The target is a bacterial four helix bundle protein.

Target sequence: MMSASEQGVSEVALRSHRDLKVWQIALDMTETLYRTTADWPKSEQYGLVSQVRRAAVSVPANIAEGAGRRTSGEFAHFIGIARGSLAELETLLIIARRLGYIEEPSFRAIMDDLFELGRMTTGLLKSLSERR

Starting nanobody, numbered sequentially along the chain: EVQLVESGGGLVQPGGSLRLSCAASGFTFSSYFMSWVRQAPGKGLEWIGTIARSGITIYNPSLKSLVTISRDNSKNTLYLQMNSLRAEDTATYYCAADNGDYSGFLIIDYDYWGQGTTVTVSS

Here is the predicted structure of the unmutated complex.
Amino acid sequence: MMSASEQGVSEVALRSHRDLKVWQIALDMTETLYRTTADWPKSEQYGLVSQVRRAAVSVPANIAEGAGRRTSGEFAHFIGIARGSLAELETLLIIARRLGYIEEPSFRAIMDDLFELGRMTTGLLKSLSERR
Amino acid sequence: EVQLVESGGGLVQPGGSLRLSCAASGFTFSSYFMSWVRQAPGKGLEWIGTIARSGITIYNPSLKSLVTISRDNSKNTLYLQMNSLRAEDTATYYCAADNGDYSGFLIIDYDYWGQGTTVTVSS
Repeated sequence: MMSASEQGVSEVALRSHRDLKVWQIALDMTETLYRTTADWPKSEQYGLVSQVRRAAVSVPANIAEGAGRRTSGEFAHFIGIARGSLAELETLLIIARRLGYIEEPSFRAIMDDLFELGRMTTGLLKSLSERR
Repeated sequence: EVQLVESGGGLVQPGGSLRLSCAASGFTFSSYFMSWVRQAPGKGLEWIGTIARSGITIYNPSLKSLVTISRDNSKNTLYLQMNSLRAEDTATYYCAADNGDYSGFLIIDYDYWGQGTTVTVSS
């Protein structure tokens, strides 16, 4: 016997990392950082540019990796790695700002992205530990 | 009591534009992510986009060129601007709010939902 709620839209979300708000915001930030670093001095190509871009890609990549894993504990592990990359990005961007590579409006916009991702990943970690 | 009240729906010609509003009360609006979601007749929910507390906005890629989401924290109001409307944009449009703690499920992780406002795109 089937009991169906005709009001029911499926409450089960898709299990793709693409459904994660935190992944979407991280991907947007990564694109912004690639565009932002494009105008930095050529002497930084294998210095700060390389380091910023690597750390930027690491954030959405680790979120996606964790989302593809079987358990909440594995997901949380990769979210932790992504948070490490956020801290690295903050440091690198502060250095770049002090060196004059980023102007204040762009710097603030990117730091707002980092702040949001930091809060979102903290909330996601809390949620994952409560669901274990 | 939390309330989200959408307005601005109605009948519009194909190719037209429409601006929806969502008035929020009963929670600290500036501390919440705000989202627009729509449901066409006989279809499932479709996420349109989300605007973060800071104003950073993400969109459903299939809709990104057609819509703009904004918020005015001083008026506790969320907005959806829609342009170049087509018959397939006929739907009930909902605003939704979440505190960002459950960022994994764009459509079903909202703490609060509005009642919806209906947009009909028809000649």

All structures and outcomes here are computational predictions of the binding interface, not measurements.

Design 1 evaluates I58Y+L106Y on the starting nanobody, the first incumbent. Binder Ile58, in CDR2, rests against target Gln24 and Ile25, and Leu106, in CDR3, against target Asp19. This binder is predicted to bind far more weakly, and both mutations are dropped. It has no reliable docked position. The aromatic rings may be too bulky, but neither mutation can be blamed alone.

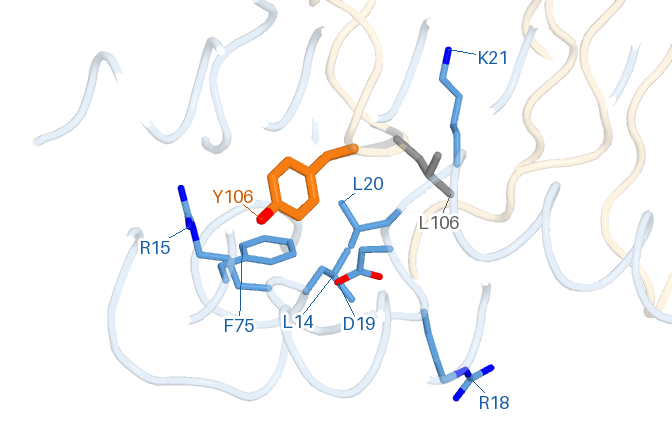
L106Y near target Leu14, Asp19 and Leu20, with the old side chain gray, the new one orange and target residues blue. Dashes in these pictures mark polar contacts in a single prediction; a bond that most other predictions lack is treated as absent in the text.

Design 2 makes A52Y in CDR2, where the alanine sits against target Glu116. Grafting it onto the incumbent greatly loosens the predicted grip, so Ala52 stays. The variant cannot be placed with confidence. A site that fits a methyl group probably lacks room for a phenol ring.

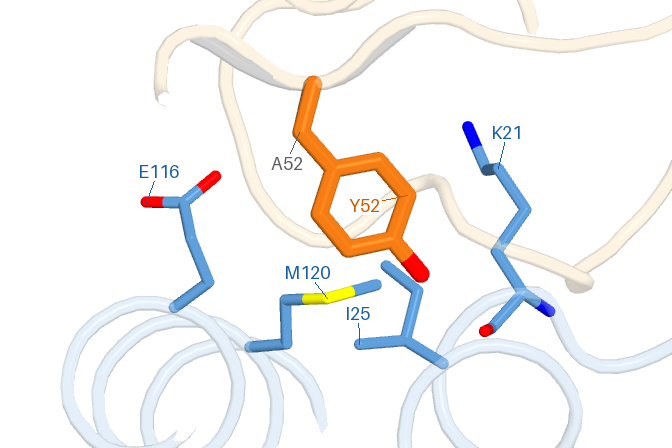
A52Y laid onto the earlier design's pose, with target Lys21, Ile25, Glu116 and Met120.

Design 3 is F33N+D101Y. Phe33 in CDR1 lies against target Met120, while Asp101 in CDR3 grazes target Gly123. Once both are in place, the binder is expected to bind far more loosely, and the pair is discarded. No dependable pose emerges. Polar asparagine may be a poor partner for methionine, though its effect cannot be separated from that of D101Y.

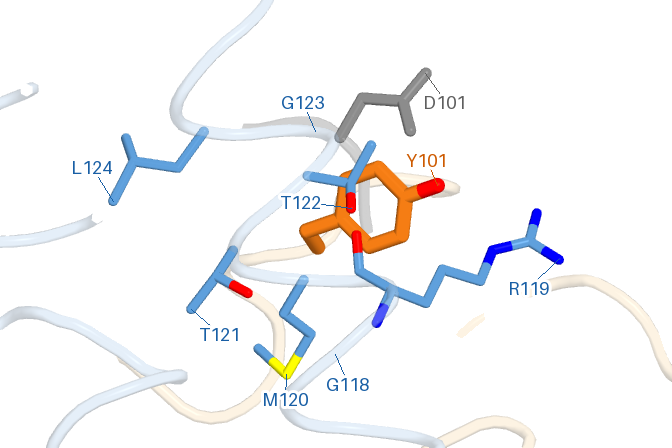
D101Y laid onto the earlier design's pose, with target Arg119, Met120 and Gly123.

Design 4 evaluates S103N+F105R in CDR3. Ser103 has no lasting contact, and Phe105 only brushes target Asp19. Predicted binding is far weaker than the incumbent's, and neither mutation is kept. The binding geometry is uncertain, and the sparse original contacts do not explain so large a loss.

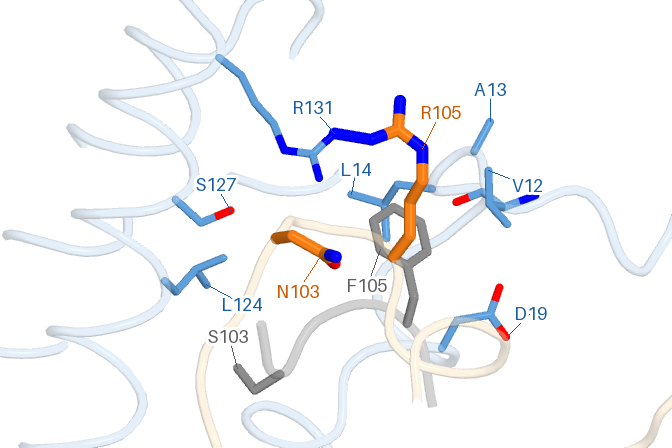
S103N+F105R, with target Leu14, Asp19, Leu124 and Ser127.

Design 5 makes Y102Q in CDR3, where the tyrosine skims target Ser127 and Glu130. Grafting it on improves the modelled grip, and this design becomes the incumbent. Gln102 lightly touches target Lys126, and the binder shifts on the target. So faint a contact hardly explains the gain. A slimmer, flexible side chain may let the loop settle better.

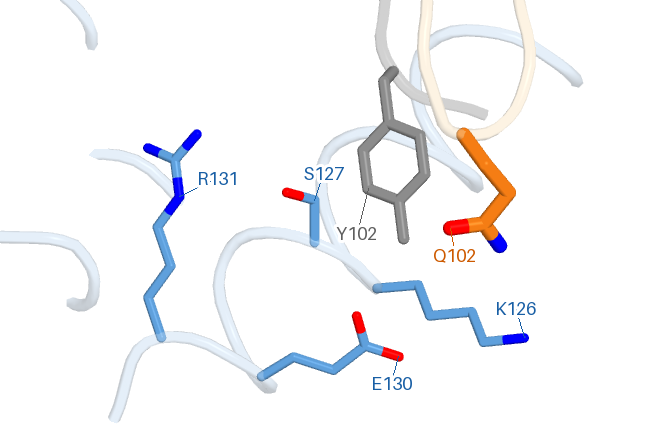
Y102Q, with target Lys126, Ser127, Glu130 and Arg131.

Design 6 is F33Y+I108V. In the incumbent, Phe33 contacts target Ile25, Glu116 and Met120, while Ile108 in CDR3 has no consistent partner. With this pair installed, the binder is predicted to bind much more loosely, and the incumbent stands. The complex has no trustworthy pose. An added hydroxyl could be costly in the partly nonpolar site around position 33, but the valine may also contribute.

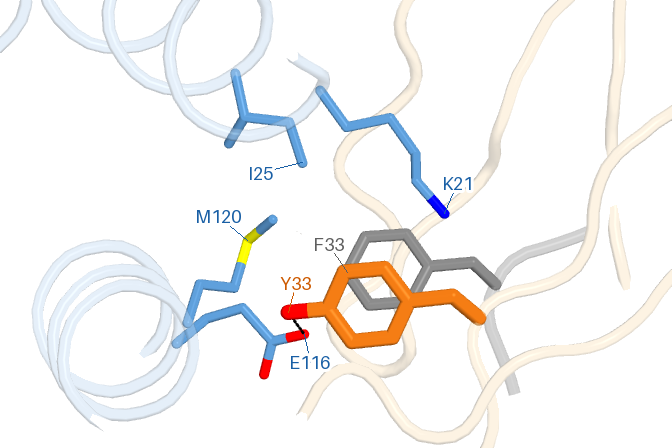
F33Y, with target Lys21, Ile25, Glu116 and Met120.

Design 7 evaluates L106I, changing the CDR3 leucine that leans on target Asp19. This binder is computed to bind more weakly, so Leu106 remains. Ile106 still meets Asp19 and adds a backbone-to-backbone hydrogen bond with it, but the pose moves. Binder Phe105 loses its backbone bond to target Lys21 and its contact with Gly123, and now touches target Leu20. Binder Gly104 switches its bond with Lys21 to one between the two backbones. Branching closer to the main chain may push the loop into a less favorable register.

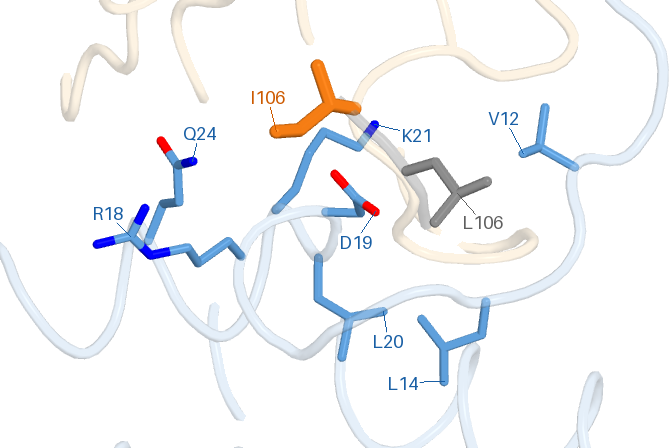
L106I, with target Leu14, Asp19, Leu20 and Lys21.

Design 8 makes T57K in CDR2, where the threonine just reaches target Asp28. Grafting it onto the incumbent leaves the predicted grip about unchanged, and it is not carried forward. Lys57 finds no stable partner on the target. It probably faces solvent, where its charge adds little.

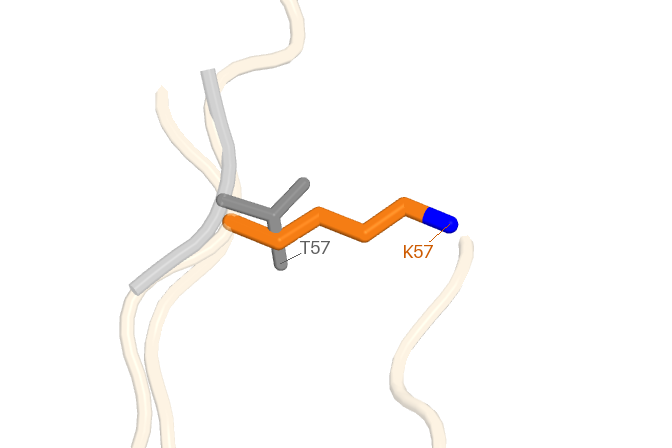
T57K, with no target residue close enough to be drawn.

Design 9 is Q102G, removing the CDR3 side chain that grazes target Lys126. Once glycine is in place, the binder is expected to bind far more loosely, and Gln102 is retained. No convincing pose is found. The lost contact seems too small to account for this, so glycine may instead make the loop too flexible to hold its binding shape.

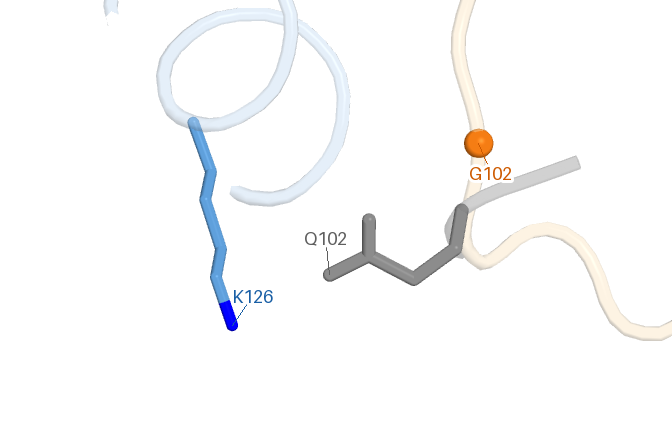
Q102G laid onto the earlier design's pose, with target Lys126.

Design 10 evaluates I56W in CDR2, where the isoleucine touches target Ile25, Asp28 and Asp113. This binder is predicted to bind more weakly than the incumbent and is set aside. Trp56 lies against target Ile25, Met29 and Asp113 and hydrogen bonds to Asp28, while binder Leu106 picks up target Leu14. Despite these additions, a large, mostly nonpolar ring is probably a poor match for two carboxylates that prefer water or a positive charge.

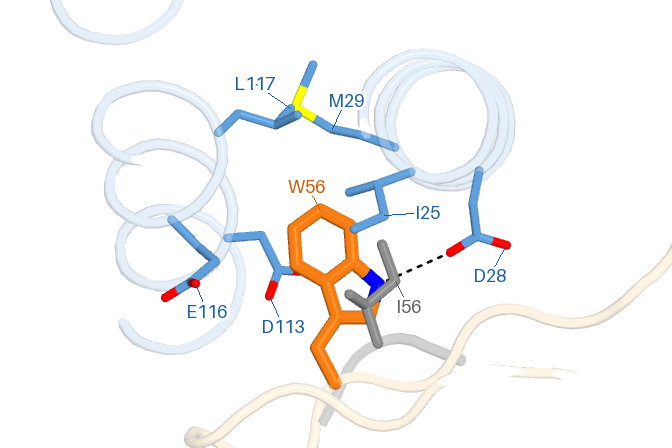
I56W, with target Ile25, Asp28, Met29 and Asp113.

Design 11 is F33L+I108F. Phe33 sits against target Ile25, Glu116 and Met120, and Ile108 makes no persistent contact. Grafting the pair on improves the predicted grip, and both join Gln102 in the incumbent. Leu33 keeps only the Met120 contact, Phe108 has no regular partner on the target, and binder Ile107 loses its contact with target Lys21. The contacts do not explain the gain. Leucine may fit more easily, or Phe108 may support the loop, but neither is tested alone.

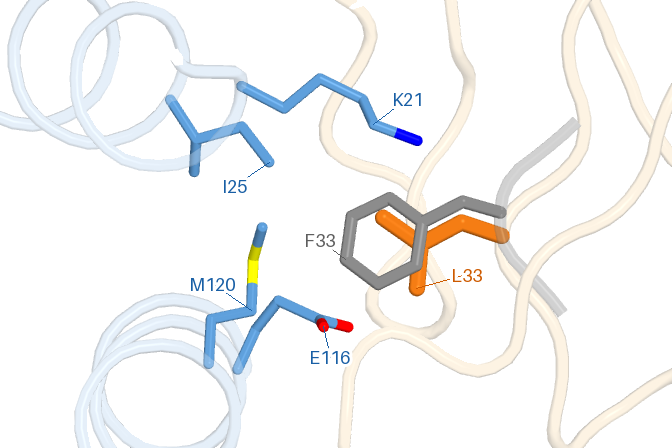
F33L, with target Lys21, Ile25, Glu116 and Met120.

Design 12 makes L106D, replacing a leucine that now rests on target Leu14 and Asp19. With aspartate there, the binder is predicted to bind far more loosely, and the mutation is rejected. The variant does not dock reliably. It likely gives up nonpolar packing with Leu14 while bringing a negative charge next to Asp19.

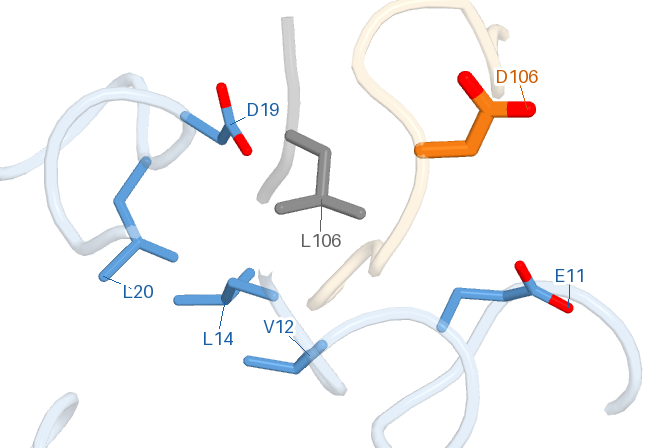
L106D laid onto the earlier design's pose, with target Leu14, Asp19 and Leu20.

Design 13 evaluates I56R, at the CDR2 isoleucine that contacts target Ile25, Asp28 and Asp113. This binder is computed to bind more strongly and becomes the incumbent. Arg56 forms salt bridges with both aspartates, lies against target Met29 and hydrogen bonds to target Thr32. Binder Ile58 also gains contact with Asp28. A long, positively charged side chain appears to complement this acidic patch in a way that isoleucine and tryptophan cannot.

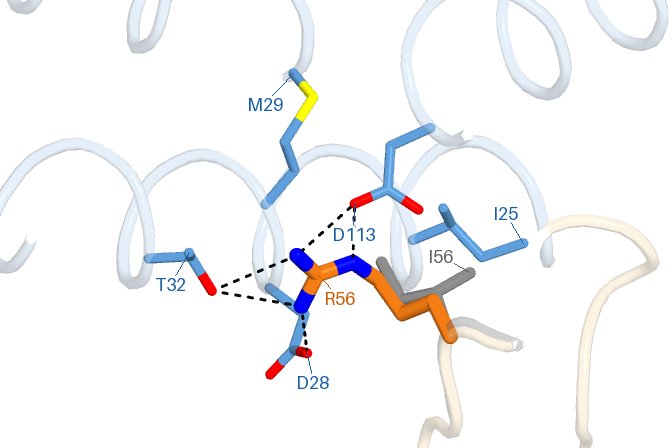
I56R, with target Asp28, Met29, Thr32 and Asp113.

Design 14 makes S54V in CDR2. The serine touches target Asp112, hydrogen bonds to Asp113 and has a backbone hydrogen bond to Glu116. Grafting valine in loosens the modelled grip, so Ser54 stays. Val54 keeps only the Asp112 contact, and the pose shifts. Binder Arg56 gains target Ile25 but loses Met29 and the Asp28 salt bridge, and binder Ile58 also parts from Asp28. The small, polar serine probably anchors the loop and so positions its neighbors.

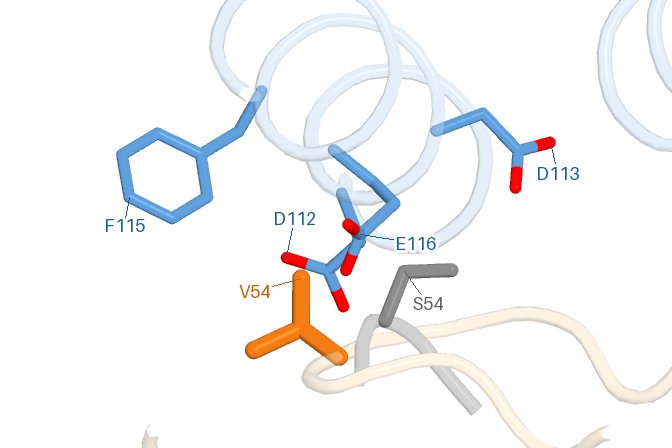
S54V, with target Asp112, Asp113 and Glu116.

Design 15 is Y110D in CDR3, where the tyrosine makes glancing contact with target Lys21. Once aspartate is in place, the binder is predicted to bind more tightly, and this design takes over as incumbent. Asp110 forms a salt bridge with Lys21. The gain could come from that charge pairing or from removing the tyrosine.

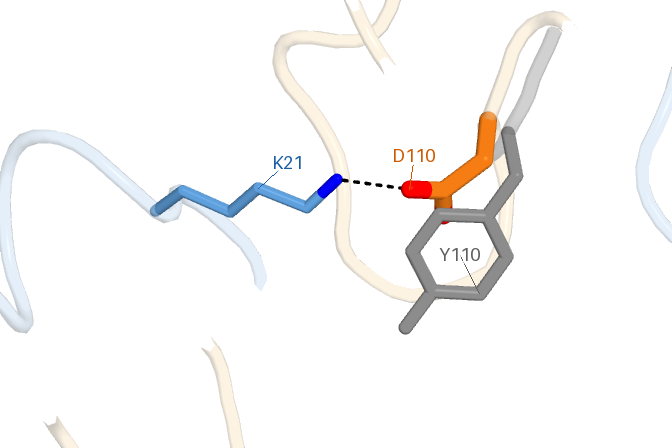
Y110D, with target Lys21.

Design 16 evaluates D110F, replacing the aspartate paired with target Lys21. This binder is predicted to bind about as strongly as the incumbent, which keeps Asp110. Phe110 only brushes Lys21, and binder Ser54 loses its packing against target Glu116. Since the salt bridge goes at little cost, it is unlikely to be the whole reason aspartate improves on tyrosine. Both replacements lack the tyrosine hydroxyl, which may matter, but the contacts do not settle this.

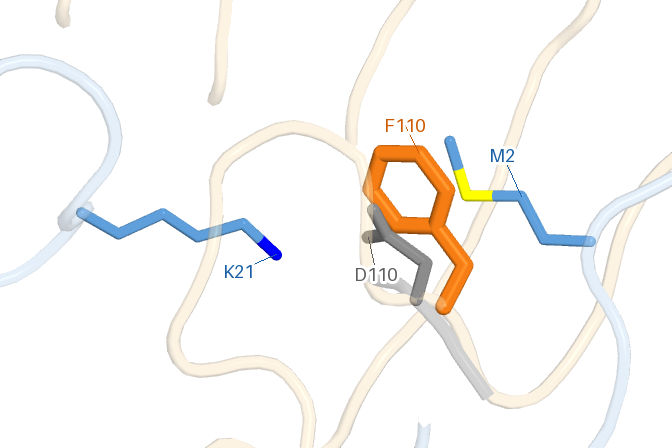
D110F, with target Met2 and Lys21.

The best overall is design 15, which carries F33L+I56R+Y102Q+I108F+Y110D. It is predicted to bind far better than the starting nanobody, and its interface is modelled with confidence.

Final sequence: EVQLVESGGGLVQPGGSLRLSCAASGFTFSSYLMSWVRQAPGKGLEWIGTIARSGRTIYNPSLKSLVTISRDNSKNTLYLQMNSLRAEDTATYYCAADNGDQSGFLIFDDDYWGQGTTVTVSS

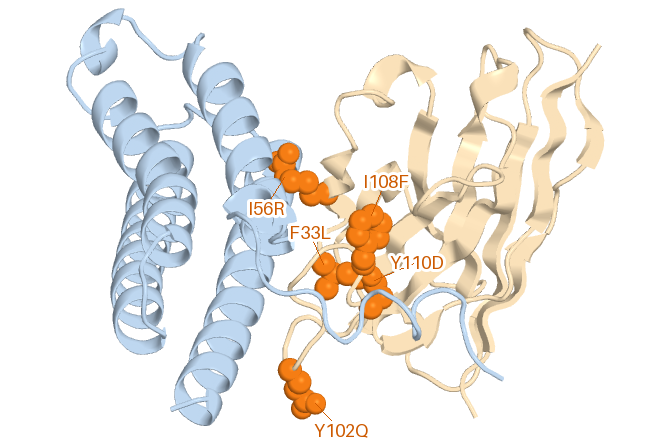
The whole final complex, with the target pale blue, the binder pale orange and the side chains that differ from the start as orange spheres.

The predictions favor a CDR2 that complements the target's acidic patch of Asp28, Asp112, Asp113 and Glu116. That means arginine at binder position 56 to bridge Asp28 and Asp113, a small hydrogen-bonding serine at 54, and a small residue at 52. In the final model, binder Arg53 also pairs with target Glu116, although it lies near the like charge of target Arg119, and binder Ile58 covers target Gln24, Ile25 and Asp28. In CDR1, a nonpolar residue at 33 appears to suit target Met120, with leucine favored only as tested, alongside Phe108.

In CDR3, the predictions favor leucine at 106 against target Leu14, Asp19 and Leu20. On either side, binder Phe105 and Ile107 bond backbone to backbone with target Lys21 and Asp19, and Phe105 also rests on target Gly123, Leu124 and Ser127. Glutamine is preferred at 102, despite scant contact. Binder Asp98 and Asp110 pair with target Lys21, and binder Asp101 with target Arg119, though phenylalanine serves about as well at 110.

The predictions disfavor tyrosine at binder position 52, valine at 54, tryptophan at 56, glycine at 102, and isoleucine or aspartate at 106. On this target, matching charge and preserving loop shape appear to matter more than simply adding contacts.